Target, a GerMN domain-containing protein from Micrococcaceae: MYYVAIDDGGARGVRFGCNDSLVPVRGVATPGDPLSVALSRLLETGMPVDSDAALYDALANSSLRYLSGYMSGATVVVNLSGSLRPGGVCDIPRIQAQLTQTIVQASGASRAEIYVNGRTLTEALSVR

Starting binder, an antibody Fv: VH: EVQLLESGGDLIQPGGSLRLSCAASGVTIRLFGMSWVRQAPGKGLEWVSIIDWQGEIDYADSVKGRFTISRDNSKNTLYLQMHSLRAEDTAVYYCARDDDRISFDVWGKGTTVTVSS VL: DIVMTQSPSFLSASVGDRVTITCRASQGVKKKLAWYQQKPGKAPKLLIQAATILKSGVPSRFSGSGSGTEFTLTISSLQPEDFATYYCQQLYDYPYTFGQGTKVEIK

In silico complex, binder last:
Amino acid sequence: MYYVAIDDGGARGVRFGCNDSLVPVRGVATPGDPLSVALSRLLETGMPVDSDAALYDALANSSLRYLSGYMSGATVVVNLSGSLRPGGVCDIPRIQAQLTQTIVQASGASRAEIYVNGRTLTEALSVR
Amino acid sequence: EVQLLESGGDLIQPGGSLRLSCAASGVTIRLFGMSWVRQAPGKGLEWVSIIDWQGEIDYADSVKGRFTISRDNSKNTLYLQMHSLRAEDTAVYYCARDDDRISFDVWGKGTTVTVSS
Amino acid sequence: DIVMTQSPSFLSASVGDRVTITCRASQGVKKKLAWYQQKPGKAPKLLIQAATILKSGVPSRFSGSGSGTEFTLTISSLQPEDFATYYCQQLYDYPYTFGQGTKVEIK
Repeated sequence: MYYVAIDDGGARGVRFGCNDSLVPVRGVATPGDPLSVALSRLLETGMPVDSDAALYDALANSSLRYLSGYMSGATVVVNLSGSLRPGGVCDIPRIQAQLTQTIVQASGASRAEIYVNGRTLTEALSVR
Repeated sequence: EVQLLESGGDLIQPGGSLRLSCAASGVTIRLFGMSWVRQAPGKGLEWVSIIDWQGEIDYADSVKGRFTISRDNSKNTLYLQMHSLRAEDTAVYYCARDDDRISFDVWGKGTTVTVSS
Repeated sequence: DIVMTQSPSFLSASVGDRVTITCRASQGVKKKLAWYQQKPGKAPKLLIQAATILKSGVPSRFSGSGSGTEFTLTISSLQPEDFATYYCQQLYDYPYTFGQGTKVEIK
């Protein structure tokens, strides 16, 4: 799973968005589909018990559920349902990064196409 | 560097009206939630109102129906229109930026409103 | 309304002391809690966001902990510049209420 170090200038990971770092957090090896396991953990309420207290979860106010995922060439297509609730403008790239990198790493794909309630993640996060 | 500067505080009689302004620089306030917080002399902080990053507005019960928050994105300025002022509205009024609902990370220096007969 | 209760309301401590301030919410606020420092005549200054995340530029002697209803601000080694009033604030639900404040005096 991936979480955010807010405004750290990339010190703890890959720099992105509002001067943040994207930080990997390892899960316990679990039987089953790696993508389903990773998304279940990421989309659960709260971060893992042993996670760094300085990490931030931009999905904490959202209620998303994994519906399905499949490979289409080098792309993994993932369908989610539920409510997506960014807290502000900086949560948009944080949510995108947390979902995309978690899905790509767990599936082994080169990229991800993510849908929320049938809309692309980008459309679901659009600011009016 | 993000800066917020309040103005419009004054001495006014009960029942009067006043409009506070908060001019922002180094940030586009349209992209963020913006809030008013007040502090009566010798007292703690009291949240007054917000216009969130999506334009949704809410107020503390103590000011509902009397105060109106608004913003002018072309002037990068937040406003608080105050009517039917009472002695208990006497305070320093701060504007603050809401950072993704995890903090108010930037504050102005405040403007003083005094309501007395 | 979510009531935020700080303790203690006042404390007096010496330079170098470890200081602990607590904040209790009347209902769960997850990690939607911030800590502020305010000196006389000045605007509040953000110290801790999201309960545990130190704001950039704030000295590392400040730390935050907690989730849900119980939160703590700790100053590991009190310095002369740390005399101030400290406030917690929940940002979970409107109104975004503050604690009543904790005044820290340096001997």

The target site centers on a loop, P86 to G88, that leads into a helix bearing V89, C90, D91, I92 and R94. A second loop patch includes A53, A54, Y56, A60 and N61. Residues labelled heavy or light belong to the binder and are numbered sequentially along each chain.

Initially, heavy W53 lies across the first loop and the start of the helix, hydrogen bonding to the backbone of target G87. Heavy D100 binds the helix backbone, and heavy F32 rests against target V89. At the second patch, heavy I102 and light I53 meet target Y56, while light T52 and K30 hydrogen bond to the backbones of target A53 and A60, respectively.

Every structure and binding effect here comes from calculation, not experiment. Each variant is built on the best design so far, the incumbent, and compared with it.

Where does the light K32R variant stand relative to the incumbent in predicted binding?

Result: Ahead. This CDR-L1 position only grazes target Y56 and N61 with either side chain, so the contacts do not explain the gain. Arginine keeps the positive charge and offers a broader hydrogen-bonding group, which may suit these polar neighbors. Light K32R is carried forward.

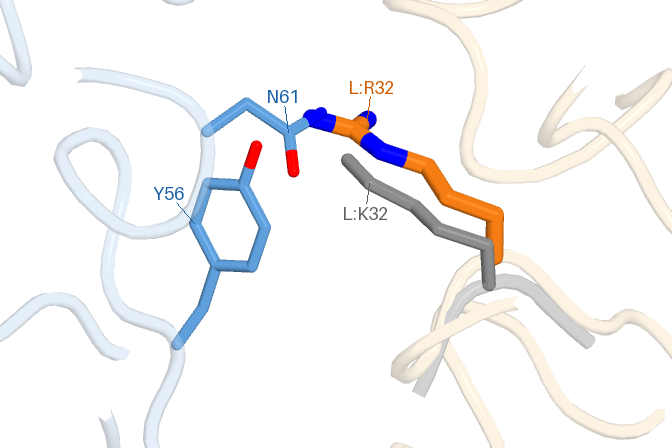
Light K32R beside target Y56 and N61, with the old side chain gray, the new one orange and target residues blue. Throughout, dashed lines are the polar contacts of just the one model drawn; only those that persist from model to model count as bonds in the text.

Is heavy Q54N + S103G expected to gain or lose affinity compared with the incumbent?

Result: It loses predicted affinity and is dropped. Neither position, in CDR-H2 and CDR-H3 respectively, holds a steady target contact before or after. Elsewhere, light R32 gains hydrogen bonds to target Y56 and N61, but heavy F32 loses its packing against target V89. An indirect effect, such as glycine loosening CDR-H3, is plausible, though this pair cannot isolate it.

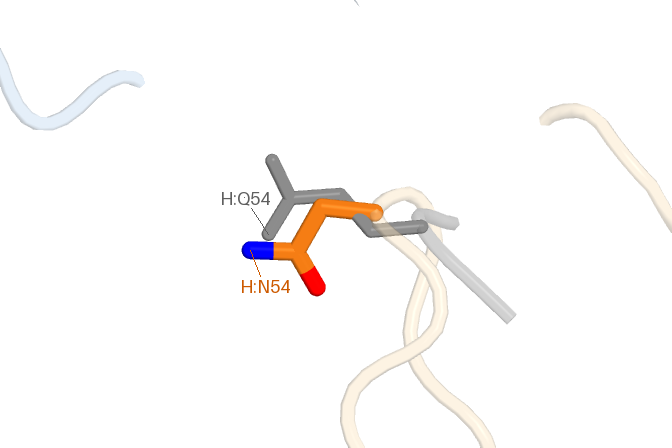
Heavy Q54N, with no target residue near enough to draw.

Would the light V29I variant be preferred over the incumbent for engaging the target?

Result: No; neither is predicted to bind better, so the incumbent stays. Neither valine nor isoleucine at this CDR-L1 position engages the target, leaving the extra carbon with no apparent role in the interface.

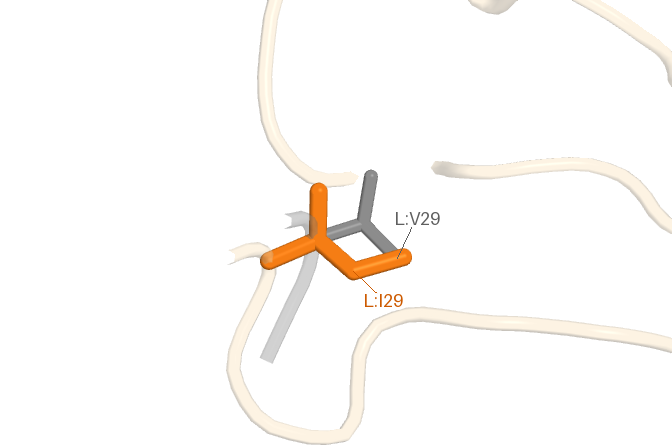
Light V29I, with no target residue within drawing range.

Could heavy D100N give the binder a tighter hold on the target?

Result: No, the modelled hold stays similar, and aspartate is kept. In CDR-H3, the aspartate hydrogen bonds to the backbone of target C90 and D91 and forms a salt bridge with R94, but also sits near the like charge of D91. Asparagine gives up both the attraction and the repulsion, and its backbone bonds extend from target G88 through D91. These changes may roughly cancel, suggesting that a compact polar group matters more here than charge.

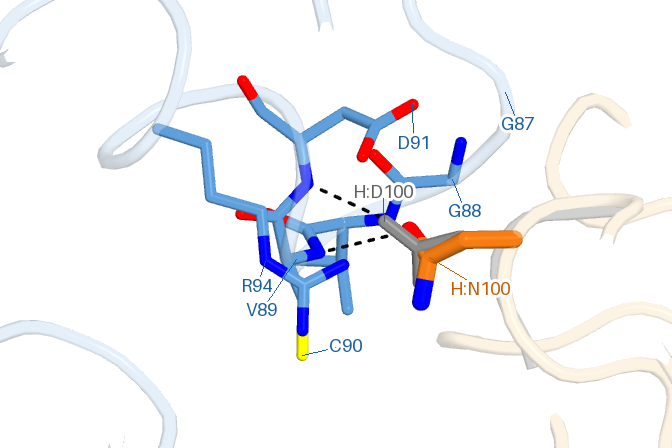
Heavy D100N with target G87 through D91 and R94.

Is the predicted effect of heavy D100L + R101L on affinity enhancing, neutral or detrimental?

Result: Strongly detrimental, and the pair is discarded. The variant cannot be placed reliably on the target, so its contacts are unknown. Leucine's side chain cannot supply the hydrogen bonds or salt bridge of heavy D100, a plausible cause. However, heavy R101, which lies against target G87, changes too and may share the responsibility.

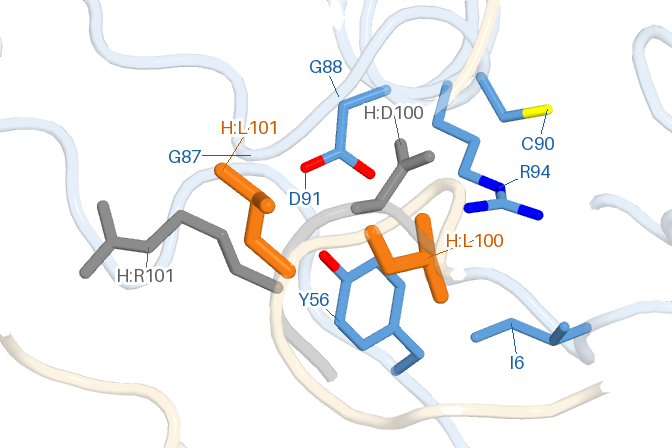
Heavy D100L + R101L with target residues including G87, G88, C90, D91 and R94.

True or false: heavy L31D would cost the binder some of its predicted binding.

Result: False; it gains in the calculation. Both leucine and aspartate at this CDR-H1 position merely brush target V89, so no new contact accounts for the improvement. A largely exposed position may simply suit a polar residue better. Heavy L31D joins light K32R in the incumbent.

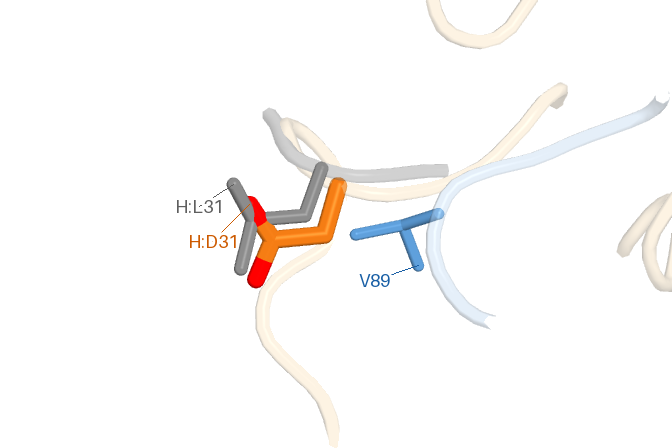
Heavy L31D next to target V89.

Where does heavy R101L + light T52E stand against the incumbent in modelled binding?

Result: Far behind, and it is set aside. Heavy L101 still lies against target G87. In CDR-L2, however, light T52 both touches target A53 and hydrogen bonds to its backbone, whereas glutamate makes no lasting contact. The longer, charged side chain probably fits this spot poorly, although losing the arginine may also matter. Contacts gained elsewhere, including a bond from light K30 to the backbone of target A60, do not compensate.

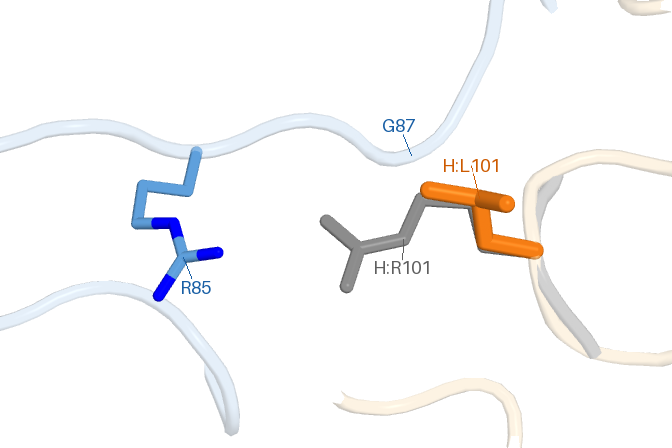
Heavy R101L near target R85 and G87.

Does light R32T + Q49W gain or lose predicted affinity?

Result: It loses a great deal and is rejected. In the incumbent, light R32 skims target Y56 and N61, and the framework residue light Q49 skims target I6. The variant yields no dependable bound structure. Threonine removes charge and reach, while tryptophan may crowd the interface, but the two effects cannot be separated.

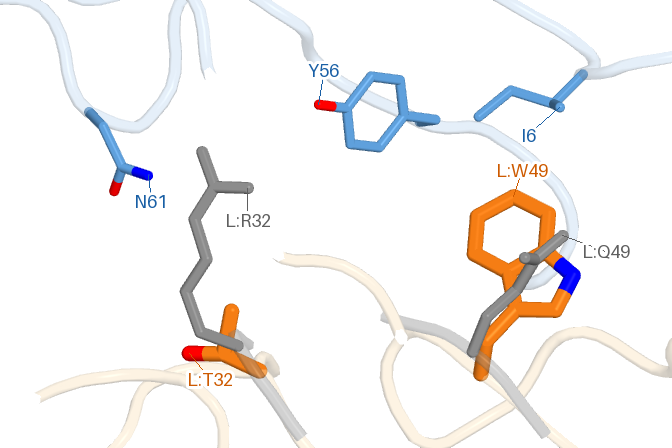
Light R32T + Q49W with target I6, Y56 and N61.

Would light R32Y be preferred over the incumbent?

Result: No, the incumbent is predicted to bind better and remains. Tyrosine makes more contact than arginine, resting against target N61 and hydrogen bonding to its backbone. Other hydrogen bonds appear elsewhere, while heavy D100 loses its packing with target G87. The added contacts evidently do not make up for replacing arginine, perhaps because its charge or shape matters.

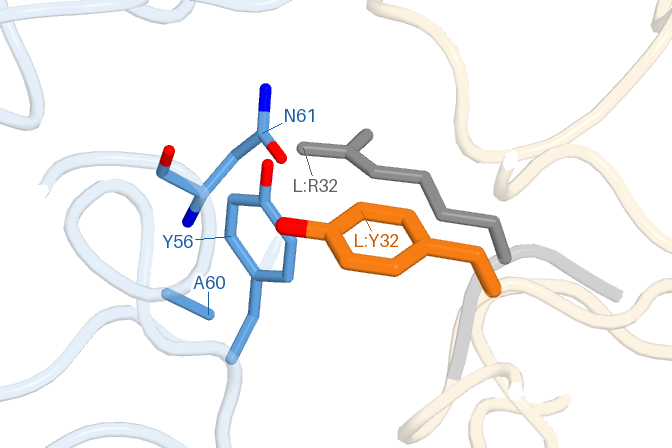
Light R32Y with target Y56, A60 and N61.

Could heavy F32Y + light I53V tighten the binder's hold?

Result: No, the computed hold is looser, and neither substitution is kept. Heavy Y32 meets target V89 just as phenylalanine does. In CDR-L2, light I53 sits against target A54 and Y56, but the shorter valine only grazes them and their neighbors, while light A50 gains contact with target Y56. Poorer filling of this patch is a reasonable explanation, though the tyrosine is not ruled out.

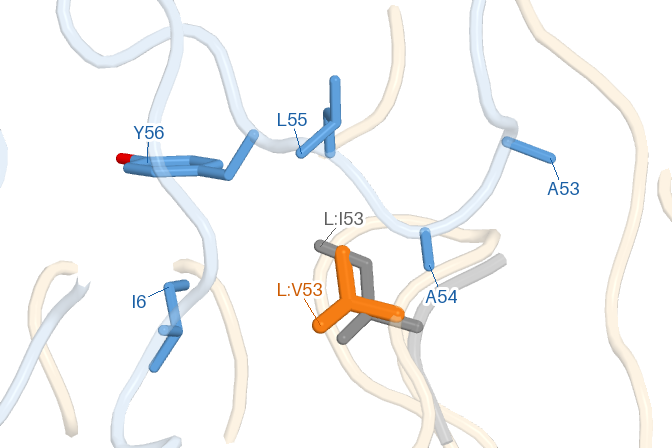
Light I53V with target I6 and A53 through Y56.

Classify the predicted effect of heavy Q54N alone: enhancing, neutral or detrimental?

Result: Neutral, so glutamine stays. In the current incumbent it makes glancing contact with target V127 and R128, which the shorter asparagine loses at no evident cost. This points to heavy S103G, or the combination, as the source of the earlier paired loss, although the incumbent has since acquired heavy L31D.

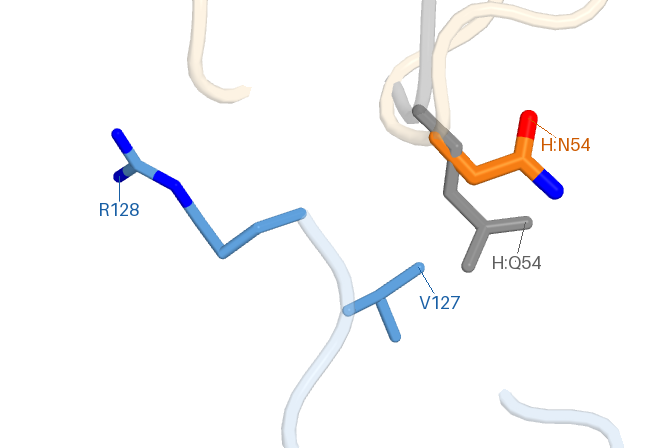
Heavy Q54N near target V127 and R128.

True or false: light K30R + I53V would cost the binder some modelled binding.

Result: True; much predicted binding is lost, and the incumbent stands. Light R30 hydrogen bonds to the backbone of target A60, which lysine only brushes in the incumbent. Light V53 keeps its packing with target A54 but loses Y56, which light A50 again picks up. Both variants containing light I53V fall behind, which casts suspicion on valine without isolating it.

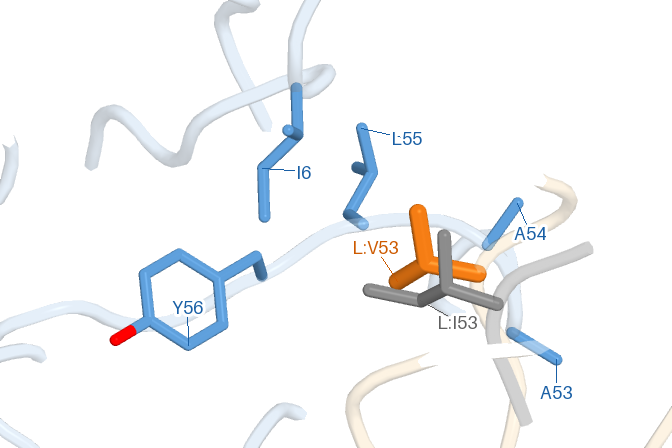
Light I53V beside target I6, A53, A54, L55 and Y56.

Where does light R32W stand relative to the incumbent in expected binding?

Result: Behind, and it is not adopted. Tryptophan lies against target A60 and N61, where arginine has only a faint presence. Despite new hydrogen bonds elsewhere, heavy D100 loses its bond to the backbone of target D91, and both it and heavy R101 lose their packing with target G87. As with tyrosine, an aromatic ring adds local contact but may shift the binder's seating.

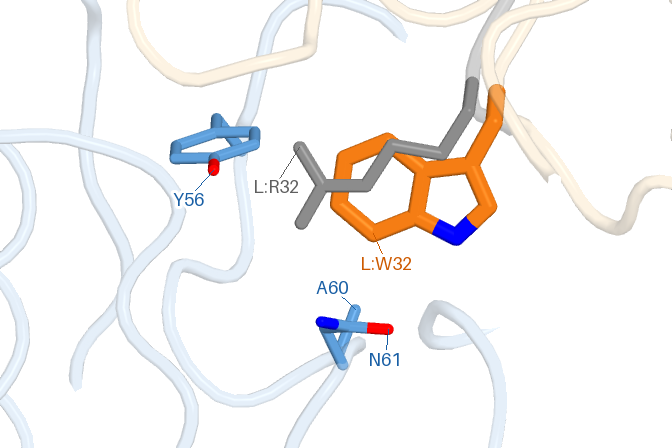
Light R32W with target Y56, A60 and N61.

Is the reversion light R32K expected to gain or lose affinity?

Result: It loses predicted affinity, so arginine stays, in agreement with the first comparison. Lysine now rests against target N61, while heavy D100 loses its packing with target G87 and trades a backbone bond to D91 for one to V89. Since lysine is also positive, charge alone cannot explain the preference; arginine's flat guanidinium group may be what suits this position.

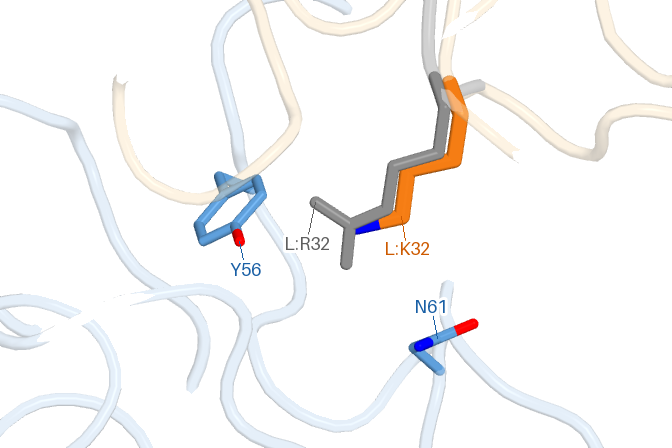
Light R32K beside target Y56 and N61.

Would heavy F32L + D99R be preferred over the incumbent?

Result: Yes, it is predicted to bind better. Heavy L32 gives up the phenylalanine's contact with target V89. In CDR-H3, heavy R99 just reaches target C18 and C90, where aspartate has no steady contact. Heavy D100 loses its packing with target G87 but gains a backbone bond to V89, and light A50 meets target Y56. Removing a negative charge near target D91 may help, but neither substitution can be credited alone. Both are carried forward.

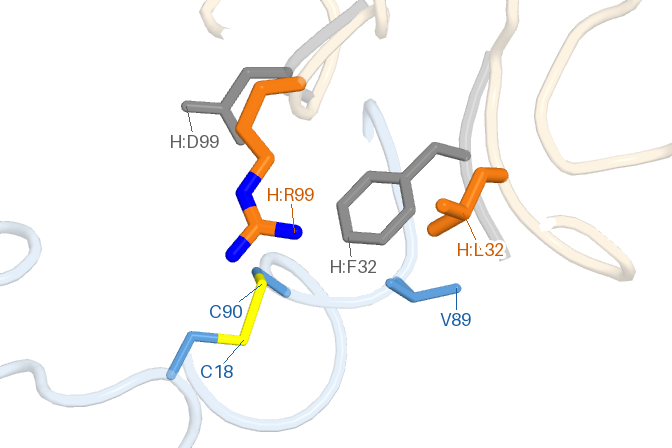
Heavy F32L + D99R with target C18, V89 and C90.

The best design overall carries heavy L31D + F32L + D99R and light K32R. It has a confidently modelled interface and is predicted to bind far better than the starting Fv.

Final binder: VH: EVQLLESGGDLIQPGGSLRLSCAASGVTIRDLGMSWVRQAPGKGLEWVSIIDWQGEIDYADSVKGRFTISRDNSKNTLYLQMHSLRAEDTAVYYCARDRDRISFDVWGKGTTVTVSS VL: DIVMTQSPSFLSASVGDRVTITCRASQGVKKRLAWYQQKPGKAPKLLIQAATILKSGVPSRFSGSGSGTEFTLTISSLQPEDFATYYCQQLYDYPYTFGQGTKVEIK

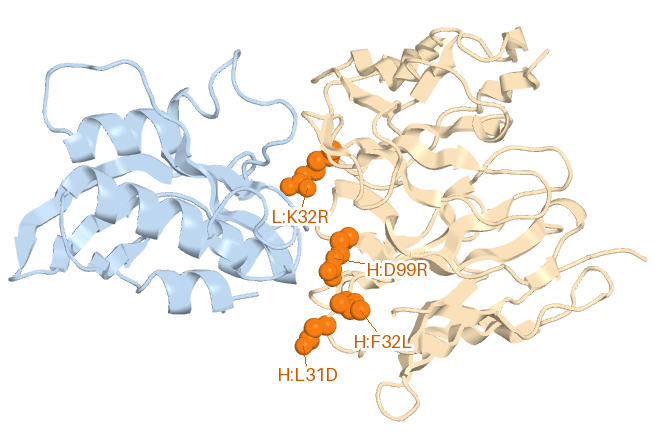
The final complex, with the target pale blue, the binder pale orange and the side chains that differ from the start as orange spheres.

The predictions favor a binder that grips both patches. At the target's loop and helix, heavy W53 provides a broad aromatic surface over P86 to V89 and I92, though no variant tests it. Heavy 100 appears to need a compact hydrogen-bonding side chain for the backbone at the start of the helix, with aspartate and asparagine serving about equally. At the second patch, the favored design places nonpolar heavy I102, light I53 and light A50 against target Y56, and the small hydroxyl-bearing light T52 at target A53. Around the edges, the predictions prefer arginine at light 32, aspartate at heavy 31, and leucine at heavy 32 paired with arginine at heavy 99.

They disfavor lysine, tyrosine or tryptophan at light 32, even though these make more contact. On evidence from pairs only, they also warn against leucines at heavy 100 and 101, glycine at heavy 103, glutamate at light 52, valine at light 53, and light R32T with Q49W.